Researcher: The target is a maltose/galactoside acetyltransferase domain-containing protein, and the binder is a nanobody.

Target sequence: MELEEFLDYLNSGKPVEGNSEYLEYMNELSQEAMKITVELNNAYHEPAEVREYFAKLTGKKIDESFCLFPPFYTDCGKNITIGKNVFINSGCRFQDQGGVFIGDNALIGHNLVLATLNHDFSGTNRNTLLPAPIIIKTNVWIGANVTVLPGVTIGENAVVGAGAVVTKDVPANAVVAGVPARIIKTIKS

Starting nanobody: QVQLVESGGGLVQAGGSLRLSCAASGFTDSIKIMGWYRQAPGKEREFVAAINITLDKTYYADSVKGRFTISRDNAKNTVYLQMNSLKPEDTAVYYCAVSALLYDPRSPLSLYWGQGTQVTVSS

Predicted complex (target, then binder):
């Protein structure tokens, strides 16, 4: 299976059935990602080297303004797209098979979890995966220890308070906090 | 109340065209992916087409590439399927599907389905 075919399948929103060739390929990509993240995470690297590891992990050109503090973890890497002037603090974990899209100037705190796959709630179909993308728009600030669920869009200039669980879209210019996250104020321009 | 309402099905001769529409209502969060599946008598439901709204990108089953076009109206949460050069093999019930991943303790489903519209292609 080719990478493009796999990503098109996931990005189409089709369920990934248990024992499918797509699930097998997904597991292979996860193994390849772990080989890369072990090297990234278990020795000191200069900032330019960190960008090179991230480019290898994503298979995409990475802007020189990108900064990441290891450790970083991903279940794939190949469905991550990032903009310019993005900062990712240490301990972040992206389950990106369903698509992770991060806009320009995003500031991402420690230990962010992005989940883009759900398991089917049916007890008889629990092994089926349901992909949905996470979009983090321009100029978003995410605090430490946040979890974002599949299919969530975080709008431009939004702020997510530390420890929040984001289960629904966050409007542009909103400040959200809590479990589940709720709007606590709006940022005036 | 989440609703998906399909329309535009019917009987058409081989080589003809139909346009299906699906209007989505009751969704409080942004819809991320809209699409079409179909089920022929005695067969499993199969994927036809989808649009990923985030990527502004369309996806098609190999059997319909070049003949079917999916599109949407951004303002109305409505998806369309233009079906050209129809074949008897395209005969099926066509289902609208919407991926709107909502956390709701009463309805944790991540994929919503319409009731379906019949398309029959005569030879």
């Amino acid at each position: 299976m080719e990478l493009e075919e796999f990503l098109d399948y996931l990005n189409s929103g089709k369920p990934v059935e248990g024992n499918s060739e797509y699930l097998e390929y997904m597991n292979e990509l996860s193994q390849e990602a772990m080989k890369i993240t072990v090297e990234l995470n278990n020795a000191y690297h200069e900032p330019a080297e960190v960008r090179e590891y991230f480019a290898k992990l994503t298979g995409k050109k990475i802007d020189e303004s990108f900064c990441l503090f290891p450790p970083f973890y991903t279940d794939c890497g190949k469905n991550i797209t990032i903009g310019k002037n993005v900062f990712i603090n240490s301990g972040c974990r992206f389950q990106d098979q369903g698509g992770v899209f991060i806009g320009d100037n995003a500031l991402i705190g420690h230990n962010l979890v992005l989940a883009t796959l759900n398991h089917d709630f049916s007890g008889t179909n629990r092994n089926t995966l349901l992909p949905a993308p996470i979009i983090i728009k321009t100029n978003v600030w995410i605090g430490a220890n946040v979890t974002v669920l599949p299919g969530v869009t975080i709008g431009e200039n939004a702020v997510v308070g530390a420890g929040a669980v984001v289960t629904k879209d966050v409007p542009a210019n909103a400040v959200v906090a809590g479990v589940p996250a709720r709007i606590i104020k709006t940022i005036k321009s | 109340q989440v609703q998906l309402v399909e329309s535009g099905g019917g009987l058409v001769q081989a080589g003809g065209s139909l346009r299906l529409s699906c209007a989505a209502s009751g969704f409080t969060d942004s819809i991320k992916i809209m699409g079409w599946y179909r089920q022929a008598p005695g067969k499993e439901r199969e994927f036809v087409a989808a649009i990923n709204i985030t990527l502004d990108k369309t996806y098609y089953a190999d059997s319909v590439k070049g003949r079917f076009t999916i599109s949407r109206d951004n303002a109305k949460n409505t998806v369309y399927l233009q079906m050209n050069s129809l074949k008897p093999e395209d005969t099926a019930v066509y289902y609208c599907a919407v991926s709107a991943l909502l956390y709701d303790p009463r309805s944790p489903l991540s994929l919503y389905w319409g009731q379906g519209t019949q398309v029959t292609v005569s030879s």

Where does it sit?

Modeller: Across the target's helical Asp8, Asn11 and Ser12, strand residues Phe101 and Ile135, and loops including Gly151 and Asp169. Numbering is sequential along each chain, not by an antibody scheme. Structures and outcomes alike are computed, not measured, with each effect inferred by comparing predicted interfaces.

Researcher: Mutations are always the nanobody's, and the baseline is the best design so far. Take Asp29Ser in CDR1 with Thr54Gly in CDR2. Asp29 grazes target Asp169, and Thr54 rests on target Ile135.

Modeller: The modelled interface holds level, so the baseline stays. Ser29 hydrogen-bonds to Asp169's backbone, while Gly54 nearly loses Ile135. Gain and loss may cancel.

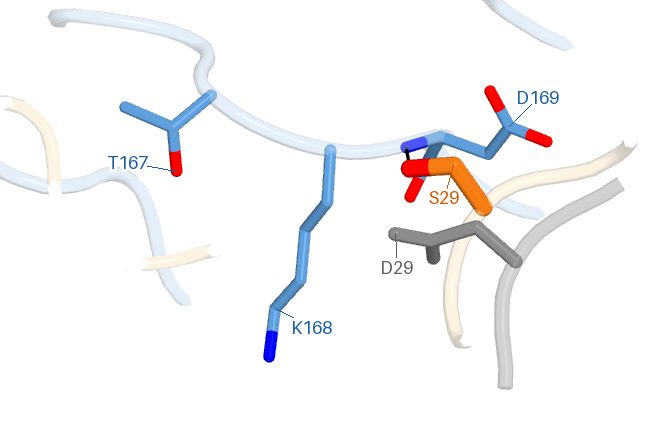
Asp29Ser near target Thr167, Lys168 and Asp169, with the old side chain gray, the new one orange and target residues blue. Here and below, any dashes link polar atoms that lie close in one sampled model; the text follows the consensus of the predictions, so the two can differ.

Researcher: What about Ile33Leu with Leu55Tyr? Ile33 contacts target Ser12, and Leu55 lies against target Asn11 and Phe101.

Modeller: This candidate underperforms badly in silico, with no reliable placement. Tyrosine may be too bulky, but either mutation could be responsible.

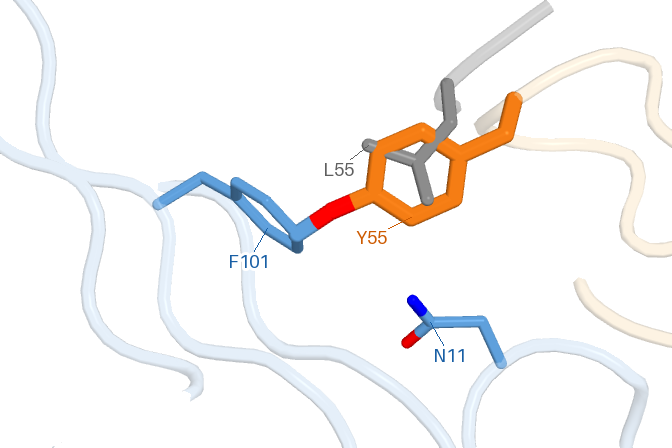
Leu55Tyr beside target Asn11 and Phe101.

Researcher: And Ile33Leu with Leu101Arg? In CDR3, Leu101 skims target Pro150, Gly151 and Thr167.

Modeller: The pair is predicted to weaken binding, and the pose is again uncertain. The shared Ile33Leu is a suspect, though it never appears alone.

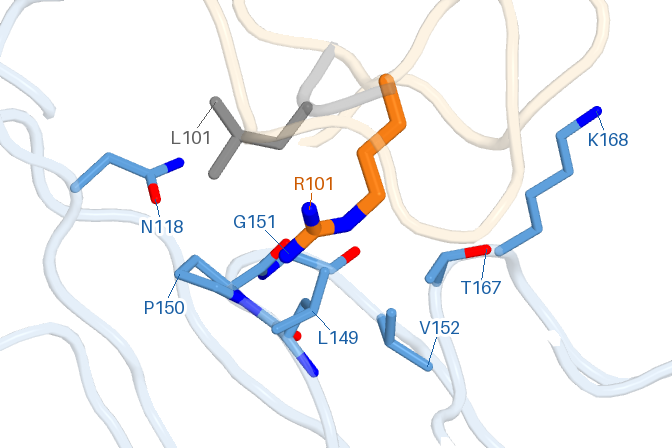
Leu101Arg, laid onto the earlier pose, near target Pro150, Gly151 and Thr167.

Researcher: Suppose that lightly engaged leucine changes alone, as Leu101Thr?

Modeller: Predicted binding is about the same, and the baseline stands. Thr101 settles against target Gly151, so a small polar residue seems acceptable here.

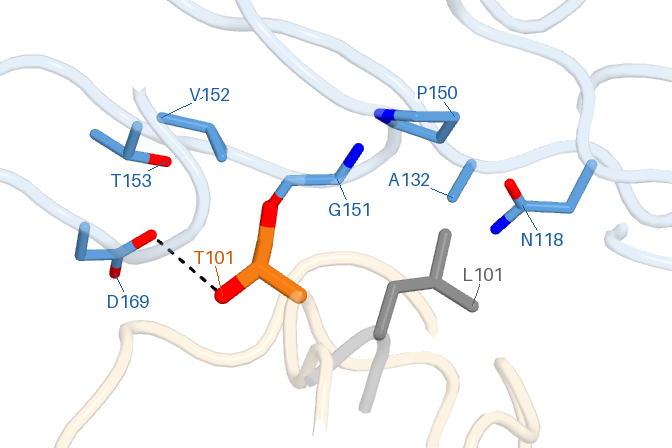
Leu101Thr near target Pro150, Gly151 and Val152.

Researcher: How does Leu55Ile fare, where leucine meets target Asn11 and Phe101?

Modeller: It ties in silico and isn't kept. The pose shifts, but isoleucine retains both partners, probably because it offers similar hydrophobic bulk.

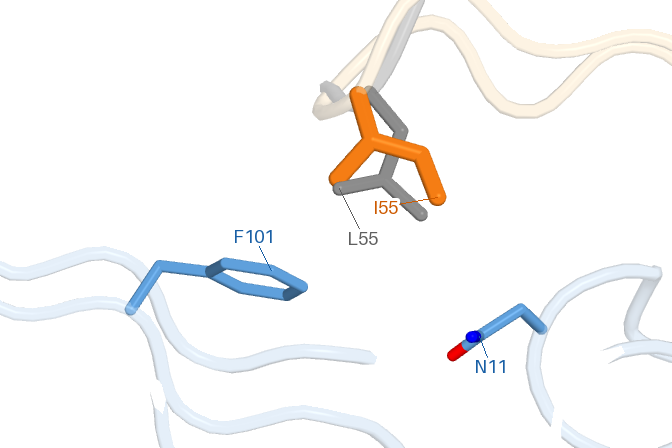
Leu55Ile against target Asn11 and Phe101.

Researcher: Consider Leu101Phe, Pro108Met and Ser110Glu in CDR3. Leu101 skims the target's Gly151 loop, Pro108 rests on target Phe121, and Ser110 brushes target Leu130.

Modeller: The modelled interface deteriorates, leaving no dependable pose. Losing proline might loosen the loop, but the three effects can't be separated.

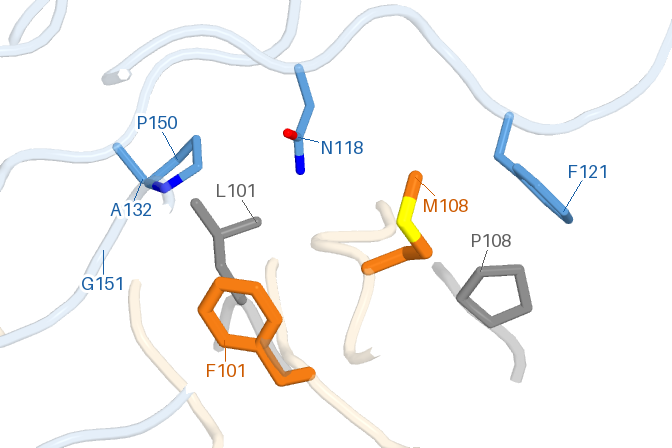
Leu101Phe and Pro108Met near target Phe121, Pro150 and Gly151.

Researcher: What does Thr54Ser do to the contact with target Ile135?

Modeller: It outperforms by a wide margin in silico and becomes the baseline. Ser54 keeps Ile135, and neighbouring Leu55 gains target Pro133. Shedding a methyl may let CDR2 seat better while preserving the contact glycine nearly loses, though these small changes hardly explain so large an effect.

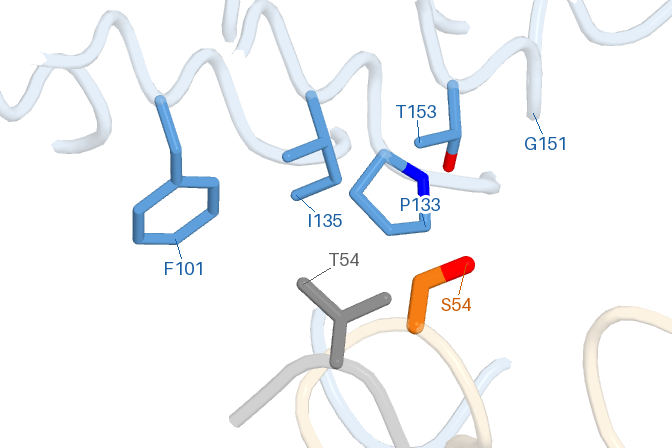
Thr54Ser near target Pro133 and Ile135.

Researcher: On that baseline, take Asp29Glu, Tyr59Phe and Ser99Ile. Asp29 has no regular partner, Tyr59 in CDR2 covers target Asp8, Asn11 and Ser12, and Ser99 in CDR3 grazes target Leu130.

Modeller: Predicted binding barely moves, so none is kept. Glu29 brushes target Lys168, Phe59 lets go of Asp8, and Ile99 meets target Gly13. CDR3 also gains target Asn118 but loses Val152 and Pro15, perhaps an even trade.

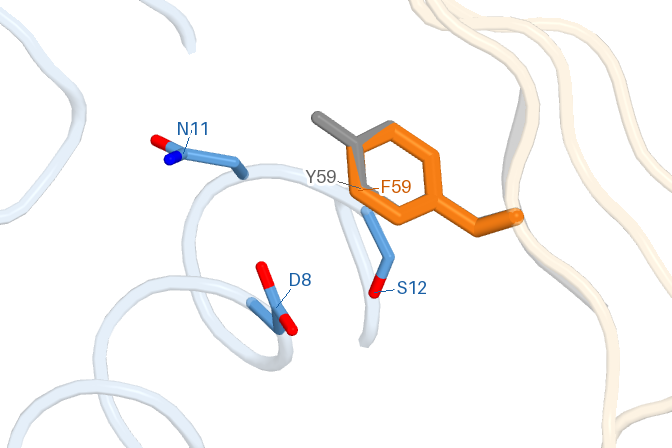
Tyr59Phe beside target Asp8, Asn11 and Ser12.

Researcher: And Tyr59Phe, on that same helix, with Tyr103Asp? Tyr103 in CDR3 lies against target Lys168 and Pro180.

Modeller: The modelled interface improves, and both join the baseline. Phe59 holds Asn11 and Ser12, while Asp103 forms a salt bridge with Lys168. That charge pairing is a plausible cause, though it isn't isolated.

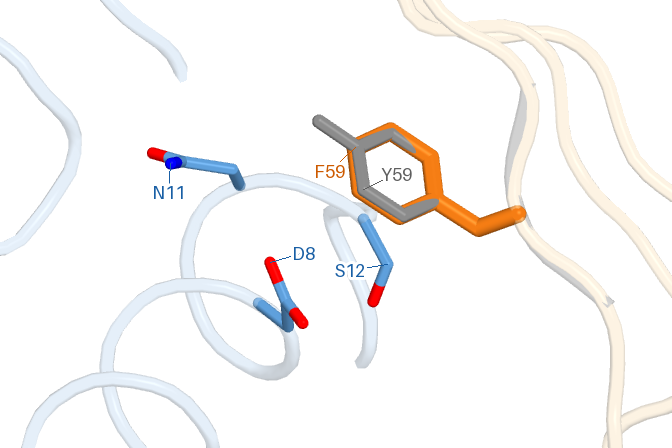
Tyr59Phe alongside target Asp8, Asn11 and Ser12.

Researcher: What of Ile33Thr, Leu101Trp and Asp103Glu? Ile33 now skims target Ser12, Gly13 and Pro131, Leu101 contacts target Val152, and Asp103 pairs with target Lys168.

Modeller: The candidate underperforms in silico. Trp101 spreads over target Gly151, Val152, Lys168 and Asp169 and hydrogen-bonds to Thr167's backbone. However, Thr33 has no steady partner, and Glu103 offers Lys168 a backbone hydrogen bond while the salt bridge passes to Asp29. The binder's Lys32, Asn52 and Ser54 all lose packing, so the local gains may pull it away elsewhere.

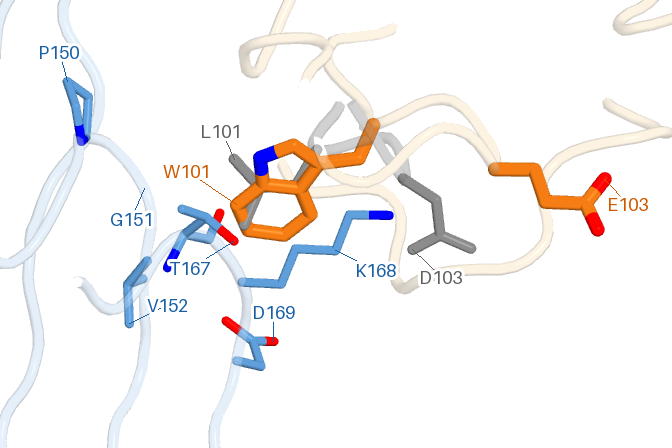
Leu101Trp and Asp103Glu near target Gly151, Val152, Lys168 and Asp169.

Researcher: Asn52 in CDR2 hydrogen-bonds to target Asn11's backbone and leans on target Pro133. What happens with Asn52Arg?

Modeller: It is predicted to weaken binding sharply, and no trustworthy pose emerges. Arginine is probably too long to reproduce that close backbone bond.

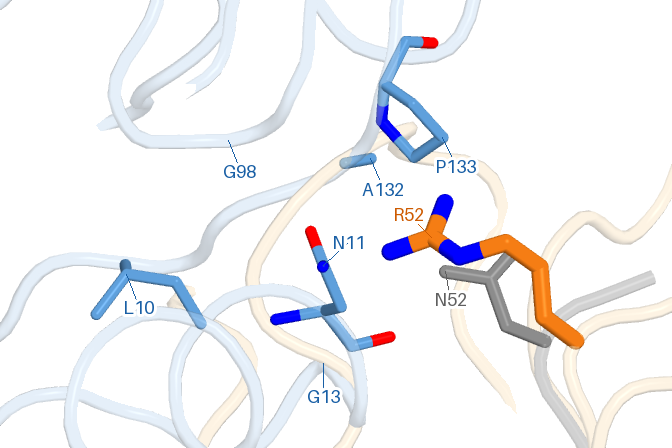
Asn52Arg, laid onto the earlier pose, near target Asn11 and Pro133.

Researcher: And Ser107Pro, where the CDR3 serine touches target Phe121?

Modeller: The modelled interface is essentially unchanged, as is the baseline. Proline touches the same ring, suggesting the hydroxyl is dispensable.

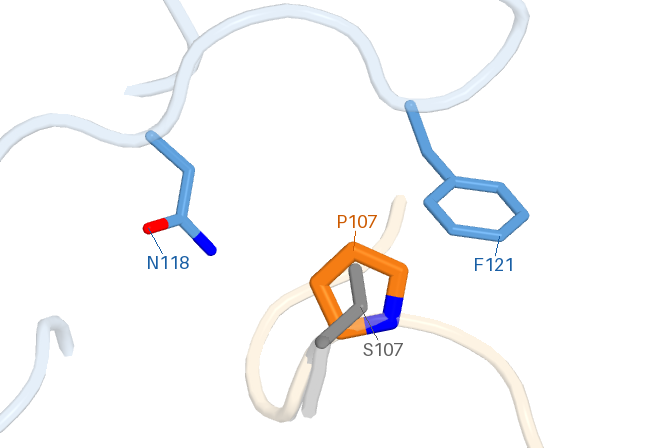
Ser107Pro near target Asn118 and Phe121.

Researcher: Leu55 now contacts target Asn11, Phe101 and Pro133. How about Leu55Asp?

Modeller: In silico it underperforms severely, without a credible pose. A carboxylate would likely give up water against those nonpolar rings and get little back.

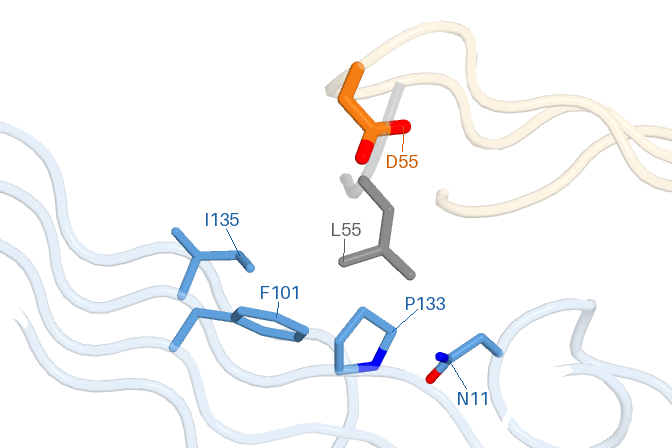
Leu55Asp, laid onto the earlier pose, near target Asn11, Phe101 and Pro133.

Researcher: What about Asn52Gly, at the residue bridging target Asn11 and Pro133?

Modeller: The modelled interface deteriorates greatly, and placement is uncertain. Glycine has no side chain for bonding or packing. Together with arginine, it suggests that asparagine's particular reach and polarity matter.

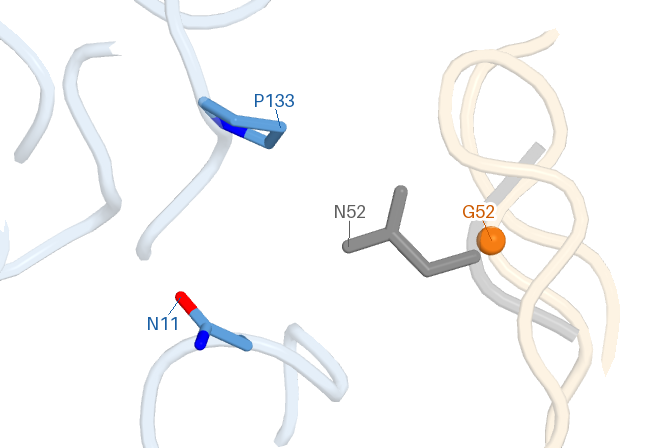
Asn52Gly beside target Asn11 and Pro133.

Researcher: Take Asp29Glu, Leu102Gly and Arg106Ser. Asp29 grazes target Asp169, and the two CDR3 residues have no consistent partners.

Modeller: Together they are predicted to strengthen binding, and all enter the baseline. Glu29 forms a salt bridge with target Lys168, Gly102 stays unengaged, and Ser106 brushes target Phe121. The binder's Ser30 gains a hydrogen bond to Asp169, and Leu101 trades target Val152 for Lys168. Glutamate's reach may help, but an earlier candidate containing it only tied, so context probably matters.

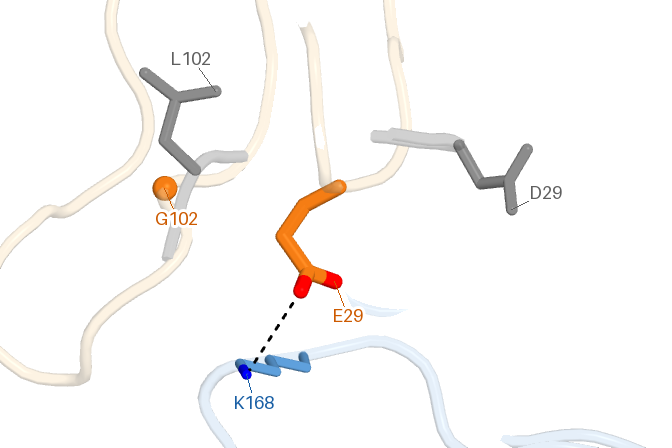
Asp29Glu and Leu102Gly near target Lys168, with the old binder laid onto the new pose.

Researcher: And Phe59Tyr with Pro108Glu? Phe59 now covers target Asp8, Asn11 and Ser12, while Pro108 skims target Asn118 and Phe121.

Modeller: This one underperforms in silico. Tyr59 keeps the same partners and Glu108 hydrogen-bonds to Asn118, but the binder loses packing on target Pro133, Gly151 and Pro180. Proline may help shape CDR3, although the restored hydroxyl could also contribute.

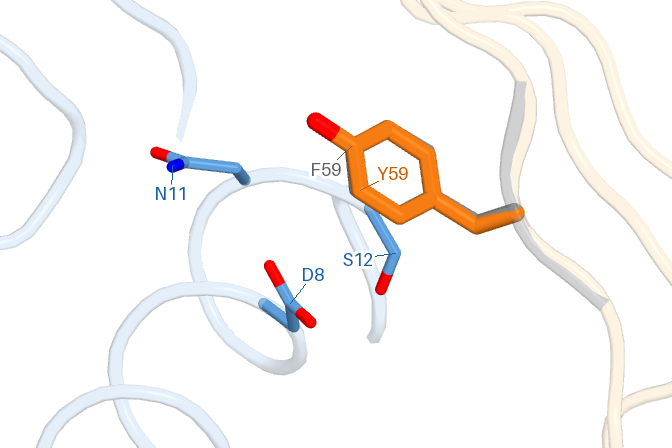
Phe59Tyr against target Asp8, Asn11 and Ser12.

Researcher: How does Leu55Pro do at the patch of target Asn11, Phe101 and Pro133?

Modeller: Predicted binding weakens drastically, with no convincing pose. Proline is nonpolar, but it probably lacks the reach of leucine or isoleucine and may distort CDR2.

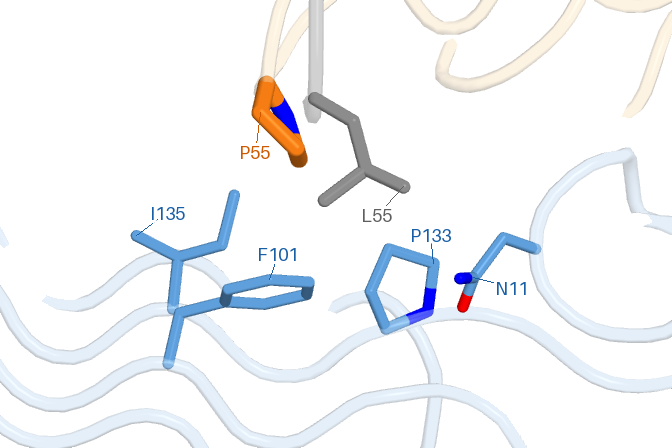
Leu55Pro near target Asn11, Phe101 and Pro133.

Researcher: What about Leu101Tyr, with leucine now against target Gly151 and Lys168?

Modeller: It draws level in silico and isn't adopted. Tyr101 keeps Lys168 and hydrogen-bonds to target Pro150's backbone, but the Glu29 salt bridge and Ser30 hydrogen bond disappear, perhaps offsetting the gain.

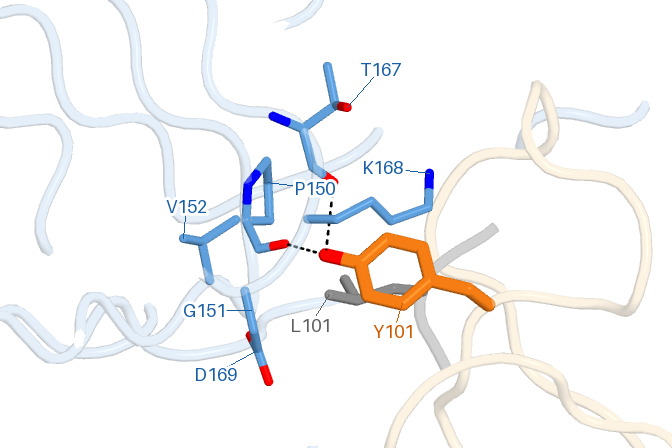
Leu101Tyr near target Pro150, Gly151 and Lys168.

Researcher: Which design comes out best overall?

Modeller: The one carrying Asp29Glu, Thr54Ser, Tyr59Phe, Leu102Gly, Tyr103Asp and Arg106Ser. It far outperforms the start in silico, with a confidently predicted interface.

Final nanobody: QVQLVESGGGLVQAGGSLRLSCAASGFTESIKIMGWYRQAPGKEREFVAAINISLDKTFYADSVKGRFTISRDNAKNTVYLQMNSLKPEDTAVYYCAVSALGDDPSSPLSLYWGQGTQVTVSS

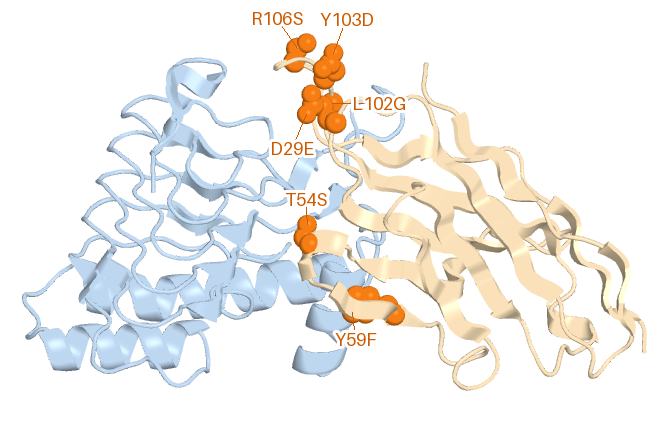
The whole final complex, with the target pale blue, the binder pale orange and side chains that differ from the start as orange spheres.

Researcher: So what does this target want from a binder?

Modeller: The predictions favor a closely fitted CDR2: asparagine at 52 for target Asn11's backbone, serine at 54 against Ile135, leucine or isoleucine at 55 against target Phe101, and an aromatic ring at 59 on the helix.

They also favor complementary charges, with binder Glu29 near target Lys168 and binder Lys32 and Ser30 at Asp169. Asp103 arrives with an improvement, though its salt bridge isn't evident in the final model. In CDR3, Leu109 and Leu111 supply hydrophobic packing around target Leu130, while position 101 accepts threonine or tyrosine and 107 accepts proline.

The predictions argue against arginine or glycine at 52 and aspartate or proline at 55. Replacing Ile33 or Pro108 also looks risky, though that evidence comes only from combined mutations.